The target is 4-oxalocrotonate tautomerase from Burkholderiales: MPYLEILASPAPAARKRTAVQALTRSLVEHFGVSPQTVTVFFVATREDDYAHAGQLGETTVGQRVFAKLHAYPRHLTQRRAVVAAMTPVLAACFCTSPANVAIYFLDRARDEVAHGGTLVCDEPLTCPVTP

The starting design is a 94-residue minibinder: DDNKEFYKKLSKEELEENFEFLATLYSLYQKNGYIGKSTMEWVLENLFYVFEEMMKVLSEEEMEKIYEKLLKKGMSEEEIEKLFEKLYKKYKKF

The two are predicted to dock like this:
Amino acid sequence: MPYLEILASPAPAARKRTAVQALTRSLVEHFGVSPQTVTVFFVATREDDYAHAGQLGETTVGQRVFAKLHAYPRHLTQRRAVVAAMTPVLAACFCTSPANVAIYFLDRARDEVAHGGTLVCDEPLTCPVTP
Amino acid sequence: DDNKEFYKKLSKEELEENFEFLATLYSLYQKNGYIGKSTMEWVLENLFYVFEEMMKVLSEEEMEKIYEKLLKKGMSEEEIEKLFEKLYKKYKKF
Repeated sequence: MPYLEILASPAPAARKRTAVQALTRSLVEHFGVSPQTVTVFFVATREDDYAHAGQLGETTVGQRVFAKLHAYPRHLTQRRAVVAAMTPVLAACFCTSPANVAIYFLDRARDEVAHGGTLVCDEPLTCPVTP
Repeated sequence: DDNKEFYKKLSKEELEENFEFLATLYSLYQKNGYIGKSTMEWVLENLFYVFEEMMKVLSEEEMEKIYEKLLKKGMSEEEIEKLFEKLYKKYKKF
């Protein structure tokens, strides 16, 4: 179902826990998913795991925050709302400005996702799939 | 409910970090045309739960340091004062 991969510098667990609730709320409200379908990965990147403009580990305010949102396709209006809701959360969570946050929307077809060994396109109709 | 109990288990440092995060989010969200009333209420509710726990364990000096940190994160004095007025007013109610 929808999942976020967040590539960013380390942050305290208690702050990430609260941030996860805000991120999940954003997807529930604007993508119309149920909270139990939302997965978030925090992929902590050390200075030497990040490069920009051909330079390893050099930034003026630390690493940029990159979020990849895998979800079934959404309307532009829904994407705008998610960007507006999630960008401040990511900026505050990783102590950076909204200008350093990038969000990539990766639209998935139902034949590109599998759960428990079964493609979503092959799932029975008795298990409704939310977009 | 679940969040209220979560904040009760946090250390002083963790409470401060969560307050600063939520306060920063509140400030950024107030300037945002896409954020609805229910989401703003959720942010403020969580700010209150964290504030309630902070009032039990932080000194006045430690609270003033948080004020200074919020200024450094870009909140204006007016924003911080209005937020603290809301939280303090609710805290004084039993």

The site on the target is mostly helical. One stretch, from Ala14 to His30, mixes small residues such as Thr18 and Ala22 with charged ones such as Arg15, Arg25 and Glu29. Another, from Ala81 to Cys93, is largely nonpolar. The binder lays its second helix across both, flanked by its first and third. Every structure and outcome here is computed, not measured.

What happens when p.Phe6Gln, p.Leu22Tyr and p.Trp42Arg are made together? Binder Phe6 rests on target Ala14 and Arg17, binder Leu22 on target Thr18, and binder Trp42 on target Gln21, Ala22 and Arg25. The modelled interaction gets much weaker, and the variant cannot be placed reliably. Losing nonpolar surface while bringing a positive charge near target Arg25 may be responsible.

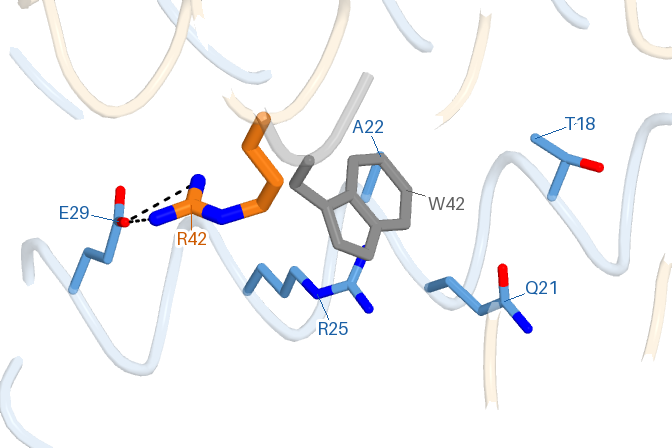
The p.Trp42Arg swap beside target Thr18, Gln21, Ala22, Arg25 and Glu29, with the old side chain gray, the new one orange and target residues blue. Throughout, dashed lines are the polar contacts of just the one model drawn; a bond that most other predictions lack is treated as absent in the text.

How does the starting design take p.Asn18Ala with p.Tyr34Phe? Binder Asn18 hydrogen-bonds to target Thr18 and the Ala14 backbone, while binder Tyr34, in a loop, lies against target Arg80, Ala81 and Ala84. The calculation strongly disfavors the pair. The alanine makes no lasting contact, the phenylalanine keeps only target Ala84, and binder Phe6 and Glu14 leave target Ala14. Both swaps remove hydrogen-bonding groups, so either could matter.

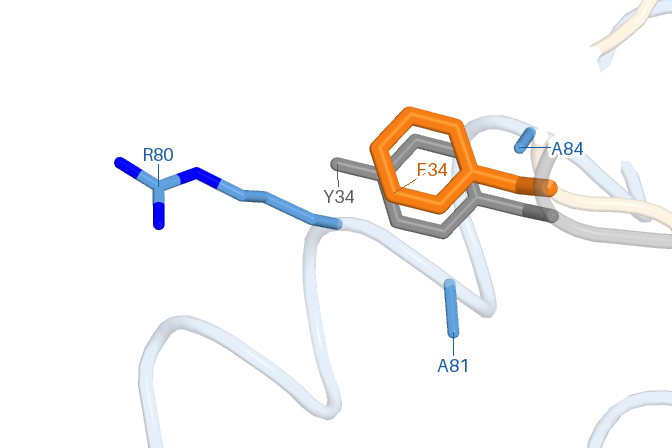
The p.Tyr34Phe swap with target Arg80, Ala81 and Ala84.

What about p.Phe6Tyr, p.Glu14Gln and p.Asn18Glu, at binder positions that all touch target Ala14? The modelled interaction is essentially unchanged, and the baseline, the best design so far, stays. All three let go of Ala14, but the tyrosine keeps target Arg17 and the glutamate still hydrogen-bonds to target Thr18. That bond may be the more valuable part of what the asparagine offers.

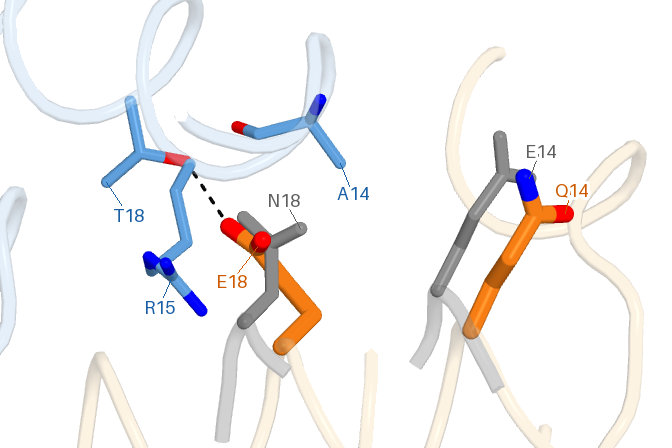
The p.Asn18Glu and p.Glu14Gln swaps with target Ala14, Arg15 and Thr18.

Where do p.Asn3Ser, p.Asn18Tyr and p.Tyr34Thr lead? Binder Asn3 hydrogen-bonds to target Arg17 and Gln21, and the other two swaps revisit the partners of target Thr18 and Ala84. The result is a much weaker modelled interaction. The serine loses hold, the threonine only grazes target His30 and Ala84, and the new tyrosine leans on target Ala14 and Arg17 without bonding to Thr18. Its added bulk apparently cannot make up for the lost hydrogen bonds and loop contacts.

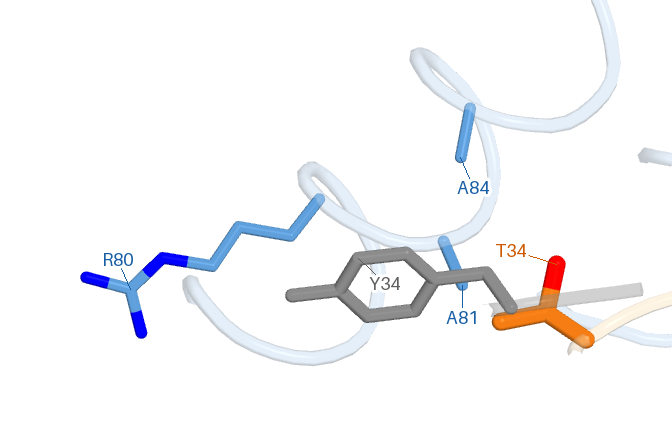
The p.Tyr34Thr swap with target Arg80, Ala81 and Ala84.

How do p.Glu14Asp and p.Tyr29Lys fare? Binder Glu14 touches target Ala14, and binder Tyr29 covers target Ala85 and Pro88 while hydrogen-bonding to the Ala85 backbone. This variant is heavily disfavored by the calculation, even though binder Glu17 gains a salt bridge to target Arg15. The aspartate keeps its contact, but the lysine finds no steady partner. A flexible, charged chain is probably a poor substitute for a ring on this nonpolar patch.

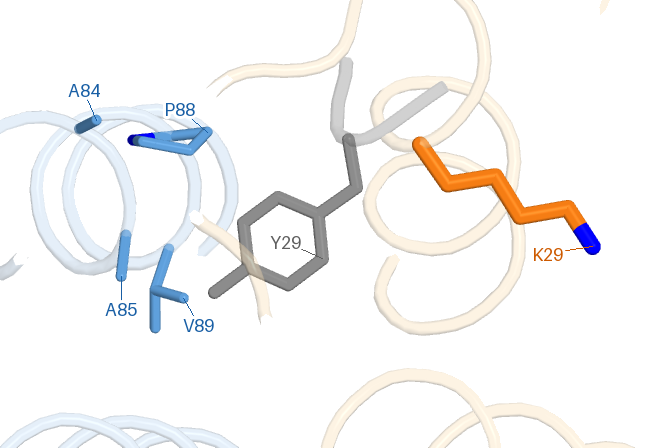
The p.Tyr29Lys swap with target Ala84, Ala85, Pro88 and Val89.

What follows from p.Tyr7Arg, p.Asn18Asp and p.Phe21Val? Binder Tyr7 only brushes target Thr18, where binder Asn18 bonds. Binder Phe21 sits between the target's helices, among Arg15, Thr18, Ala19, Val89, Ala92 and Cys93. The modelled interaction weakens sharply, and no dependable bound arrangement emerges. Valine may be too short for the pocket, and aspartate lacks asparagine's hydrogen-bond donor, but the effects cannot be separated.

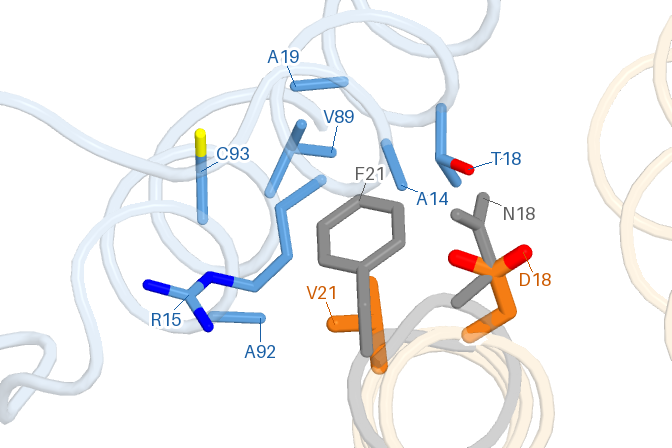
The p.Phe21Val and p.Asn18Asp swaps with target Ala14, Arg15, Thr18, Ala19, Val89, Ala92 and Cys93.

Suppose the second helix takes p.Phe21Tyr, p.Leu28Tyr and p.Tyr29Trp: what then? Binder Phe21 fills the pocket, and binder Leu28 and Tyr29 both touch target Pro88. The calculation comes down firmly against this. The tyrosine at 21 hydrogen-bonds to the target's Val89 backbone and the other rings reach Pro88, but the tryptophan drops the bond to target Ala85, and binder Glu14, Thr24 and Asn32 lose contacts. The larger side chains may keep the helix from seating properly.

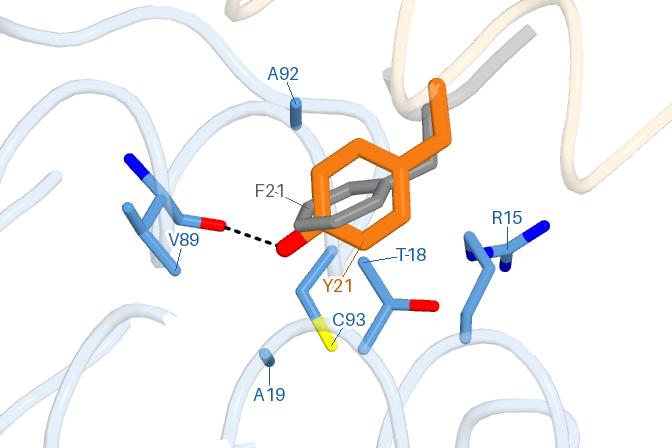
The p.Phe21Tyr swap with target Arg15, Thr18, Ala19, Val89, Ala92 and Cys93.

What comes of p.Glu17Asp with p.Lys65Glu? Binder Glu17 lies against target Pro12, whereas binder Lys65, in the fourth helix, has no regular contact with the target. The modelled interaction gets stronger, and both swaps enter the baseline. The aspartate forms a salt bridge with target Arg15, while position 65 still touches nothing. The shorter acid plausibly holds its charge in a better place, though the distant charge reversal may contribute.

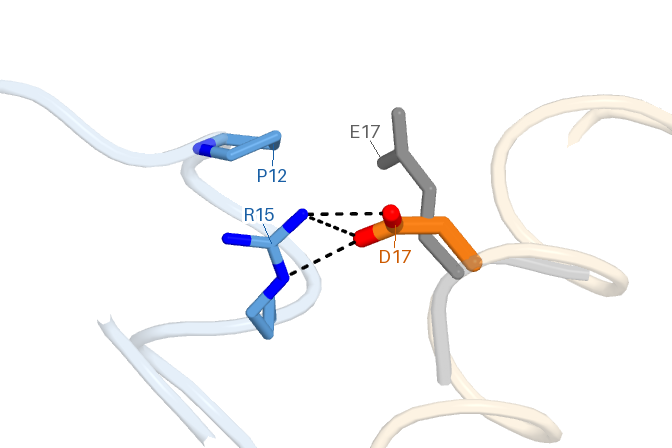
The p.Glu17Asp swap with target Pro12 and Arg15.

How does this baseline respond to p.Thr24Val, p.Gly36Ser and p.Thr39Ile? Binder Thr24 touches target Ala92, binder Gly36 skims target Glu29, and binder Thr39 hydrogen-bonds to that glutamate. The calculation favors the variant, so all three swaps carry forward. The valine stays on Ala92, the serine takes over the bond to Glu29, and the isoleucine lies along target Arg25 and Glu29. The design seems to gain nonpolar contact without abandoning the acid, although binder Tyr34 leaves target Arg80 and Ala81.

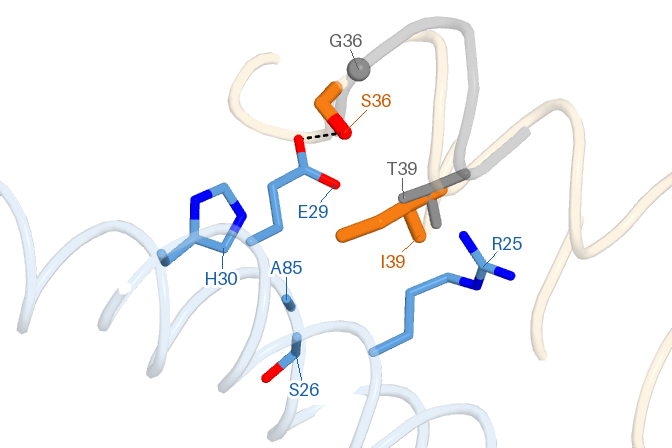
The p.Thr39Ile and p.Gly36Ser swaps with target Arg25, Ser26, Glu29, His30 and Ala85.

What of p.Tyr7His, p.Leu28Ile and p.Tyr29Lys? Binder Tyr7 is marginal at target Thr18, binder Leu28 now spans target Pro88 and Pro98, and binder Tyr29 still bonds to target Ala85. The modelled interaction becomes far weaker. The isoleucine keeps only Pro88, and neither histidine nor lysine engages the target. Two quite different variants sharing this lysine have now fallen steeply, which suggests the tyrosine at 29 matters.

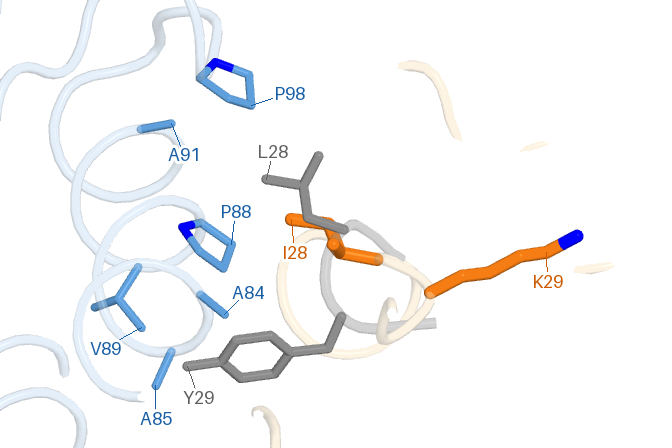
The p.Tyr29Lys and p.Leu28Ile swaps with target Ala84, Ala85, Pro88, Val89, Ala91 and Pro98.

Which way do p.Phe21Pro, p.Leu25Ile and p.Ile39Glu move things? Binder Phe21 occupies the pocket, binder Leu25 meets target Pro88 and Val89, and binder Ile39 meets target Arg25 and Glu29. They weaken the modelled interaction. The proline touches only target Ala92, the isoleucine at 25 shifts to target Val89 and Ala92, and the glutamate adds a hydrogen bond to target His30. That bond probably cannot repay an emptied pocket and a helix-straining proline.

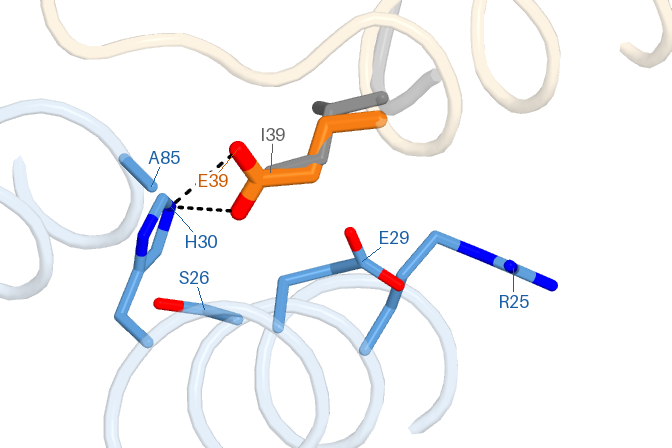
The p.Ile39Glu swap with target Arg25, Ser26, Glu29, His30 and Ala85.

What is the effect of p.Asn3Tyr and p.Ser36Phe? Binder Asn3 hydrogen-bonds to target Arg17 and Gln21, and binder Ser36 to target Glu29. The pair is disfavored by the calculation. The tyrosine holds Gln21 but not Arg17, and the phenylalanine rests on target His30, leaving binder Ser38 to bond with Glu29. Small polar side chains may suit these charged edges better than rings.

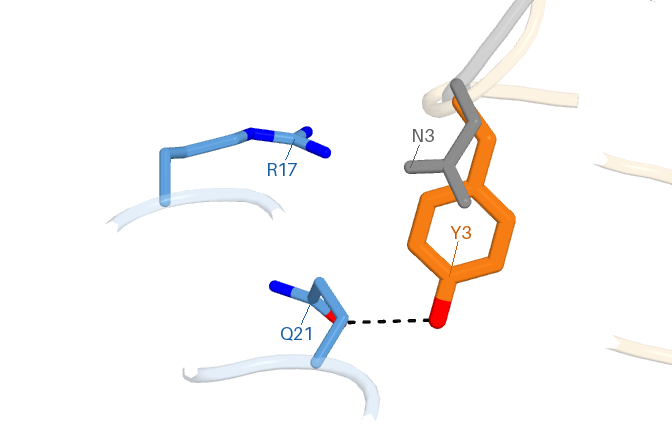
The p.Asn3Tyr swap with target Arg17 and Gln21.

And what about p.Ile35Thr with p.Ile39Met? Binder Ile35 touches target Ala84 and Ala85, while binder Ile39 lies on target Arg25 and Glu29. A stronger modelled interaction results, and this becomes the baseline. The threonine makes no steady contact, but binder Tyr34 now reaches Ala85 and hydrogen-bonds to target His30. The methionine stretches over target Ala22, Arg25 and Ser26. Its flexible reach, the resettled loop, or both could explain the gain.

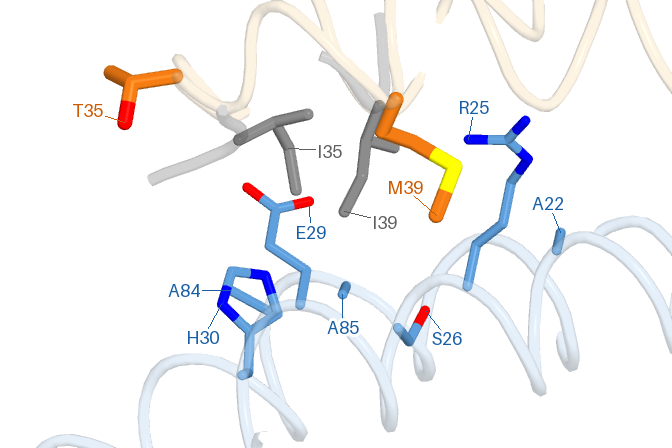
The p.Ile39Met and p.Ile35Thr swaps with target Ala22, Arg25, Ser26, Glu29, His30, Ala84 and Ala85.

What do p.Phe6Met and p.Phe21Gln do? They replace the binder's ring on target Ala14 and Arg17 and its ring in the pocket. The calculation sees little difference, so the baseline stands. The methionine keeps Arg17, and the glutamine touches target Arg15, Thr18 and Ala92 while hydrogen-bonding to the Arg15 backbone. Binder Asp1 also gains a salt bridge to target Arg25. These polar gains may offset the lost packing, so the pocket does not strictly need a ring.

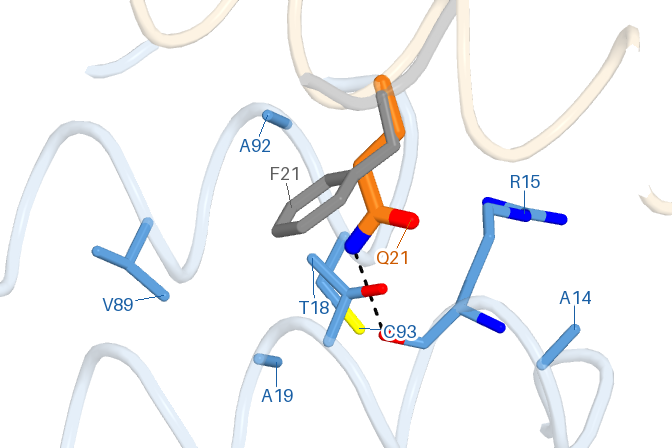
The p.Phe21Gln swap with target Ala14, Arg15, Thr18, Ala19, Val89, Ala92 and Cys93.

How do p.Asn32Phe, p.Tyr34Met and p.Trp42Met play out? Binder Asn32 scarcely reaches target Pro88, binder Tyr34 holds target His30, Ala84 and Ala85, and binder Trp42 covers target Gln21, Ala22 and Arg25. The modelled interaction gets weaker. The phenylalanine finds target Pro98 and the methionine at 42 keeps the tryptophan's partners, but the one at 34 merely grazes Ala84. Losing the tyrosine's ring and hydrogen bond is a likely cost.

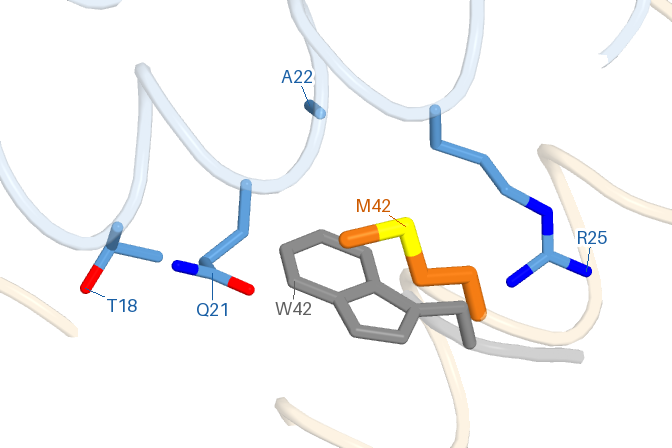
The p.Trp42Met swap with target Thr18, Gln21, Ala22 and Arg25.

What does the calculation make of p.Tyr7Phe, p.Trp42Phe and p.Phe48Val? Binder Tyr7 lightly touches target Thr18, binder Trp42 lies over target Gln21, Ala22 and Arg25, and binder Phe48 has no steady target partner. The modelled interaction holds level, and the swaps are not kept. All three positions retain their contact pattern, suggesting that a smaller ring suffices at 42.

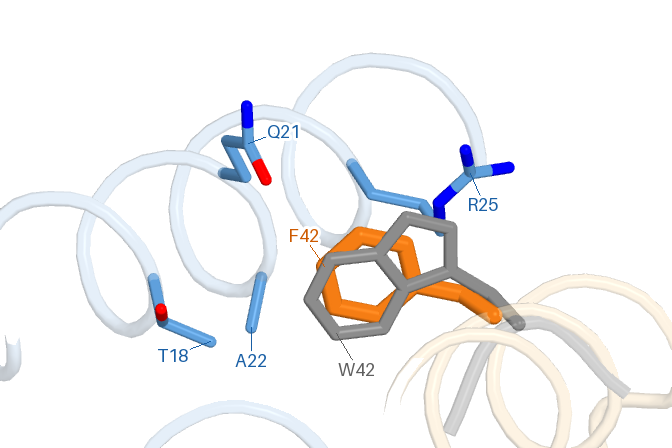
The p.Trp42Phe swap with target Thr18, Gln21, Ala22 and Arg25.

What happens with p.Phe6Trp, p.Asn32Leu and p.Met39Phe? Binder Phe6 touches target Ala14 and Arg17, binder Asn32 skims target Pro88, and binder Met39 spans target Ala22, Arg25 and Ser26. The calculation strongly disfavors this variant. The tryptophan and leucine keep their predecessors' contacts, but the phenylalanine disengages, and the bonds from binder Asn3 to target Arg17 and binder Tyr34 to target His30 disappear. A rigid ring may be unable to follow the surface as methionine does.

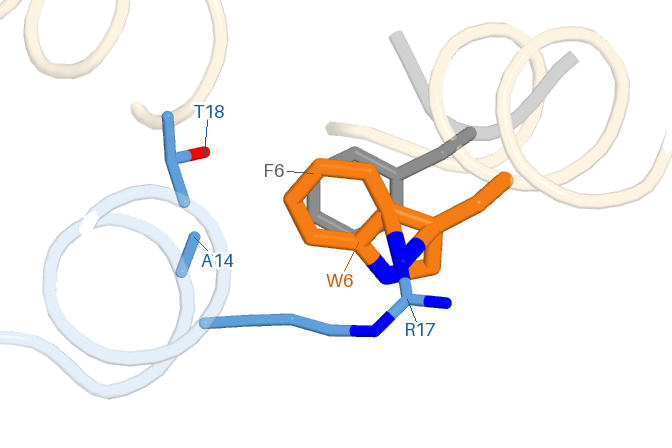
The p.Phe6Trp swap with target Ala14, Arg17 and Thr18.

The best design carries p.Glu17Asp, p.Thr24Val, p.Ile35Thr, p.Gly36Ser, p.Thr39Met and p.Lys65Glu. Its interface is confidently predicted, and its modelled interaction is much stronger than the starting design's.

Its sequence is: DDNKEFYKKLSKEELEDNFEFLAVLYSLYQKNGYTSKSMMEWVLENLFYVFEEMMKVLSEEEMEEIYEKLLKKGMSEEEIEKLFEKLYKKYKKF

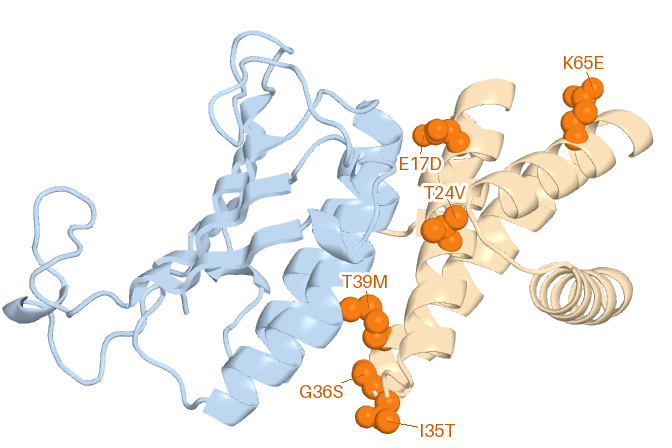
The whole final complex, with the target pale blue, the binder pale orange and the side chains that differ from the start as orange spheres.

Because swaps always came in groups, the lessons for single positions are inferences. The predictions favor a second helix that fills the pocket with binder Phe21, though glutamine appears tolerated, and covers the target's Ala85 to Ala92 patch with binder Val24, Leu25, Leu28 and Tyr29. Beside it, they favor tyrosine at binder position 34, a flexible nonpolar chain at 39 and an aromatic ring at 42. They also favor well-placed polar partners: binder Asn3 for target Arg17 and Gln21, binder Asp17 for target Arg15, binder Asn18 for target Thr18, and binder Ser36 for target Glu29. On this evidence, avoid lysine at binder position 29, valine or proline at 21, arginine at 42, losing the hydrogen bond from 18, and adding large rings where smaller side chains already fit.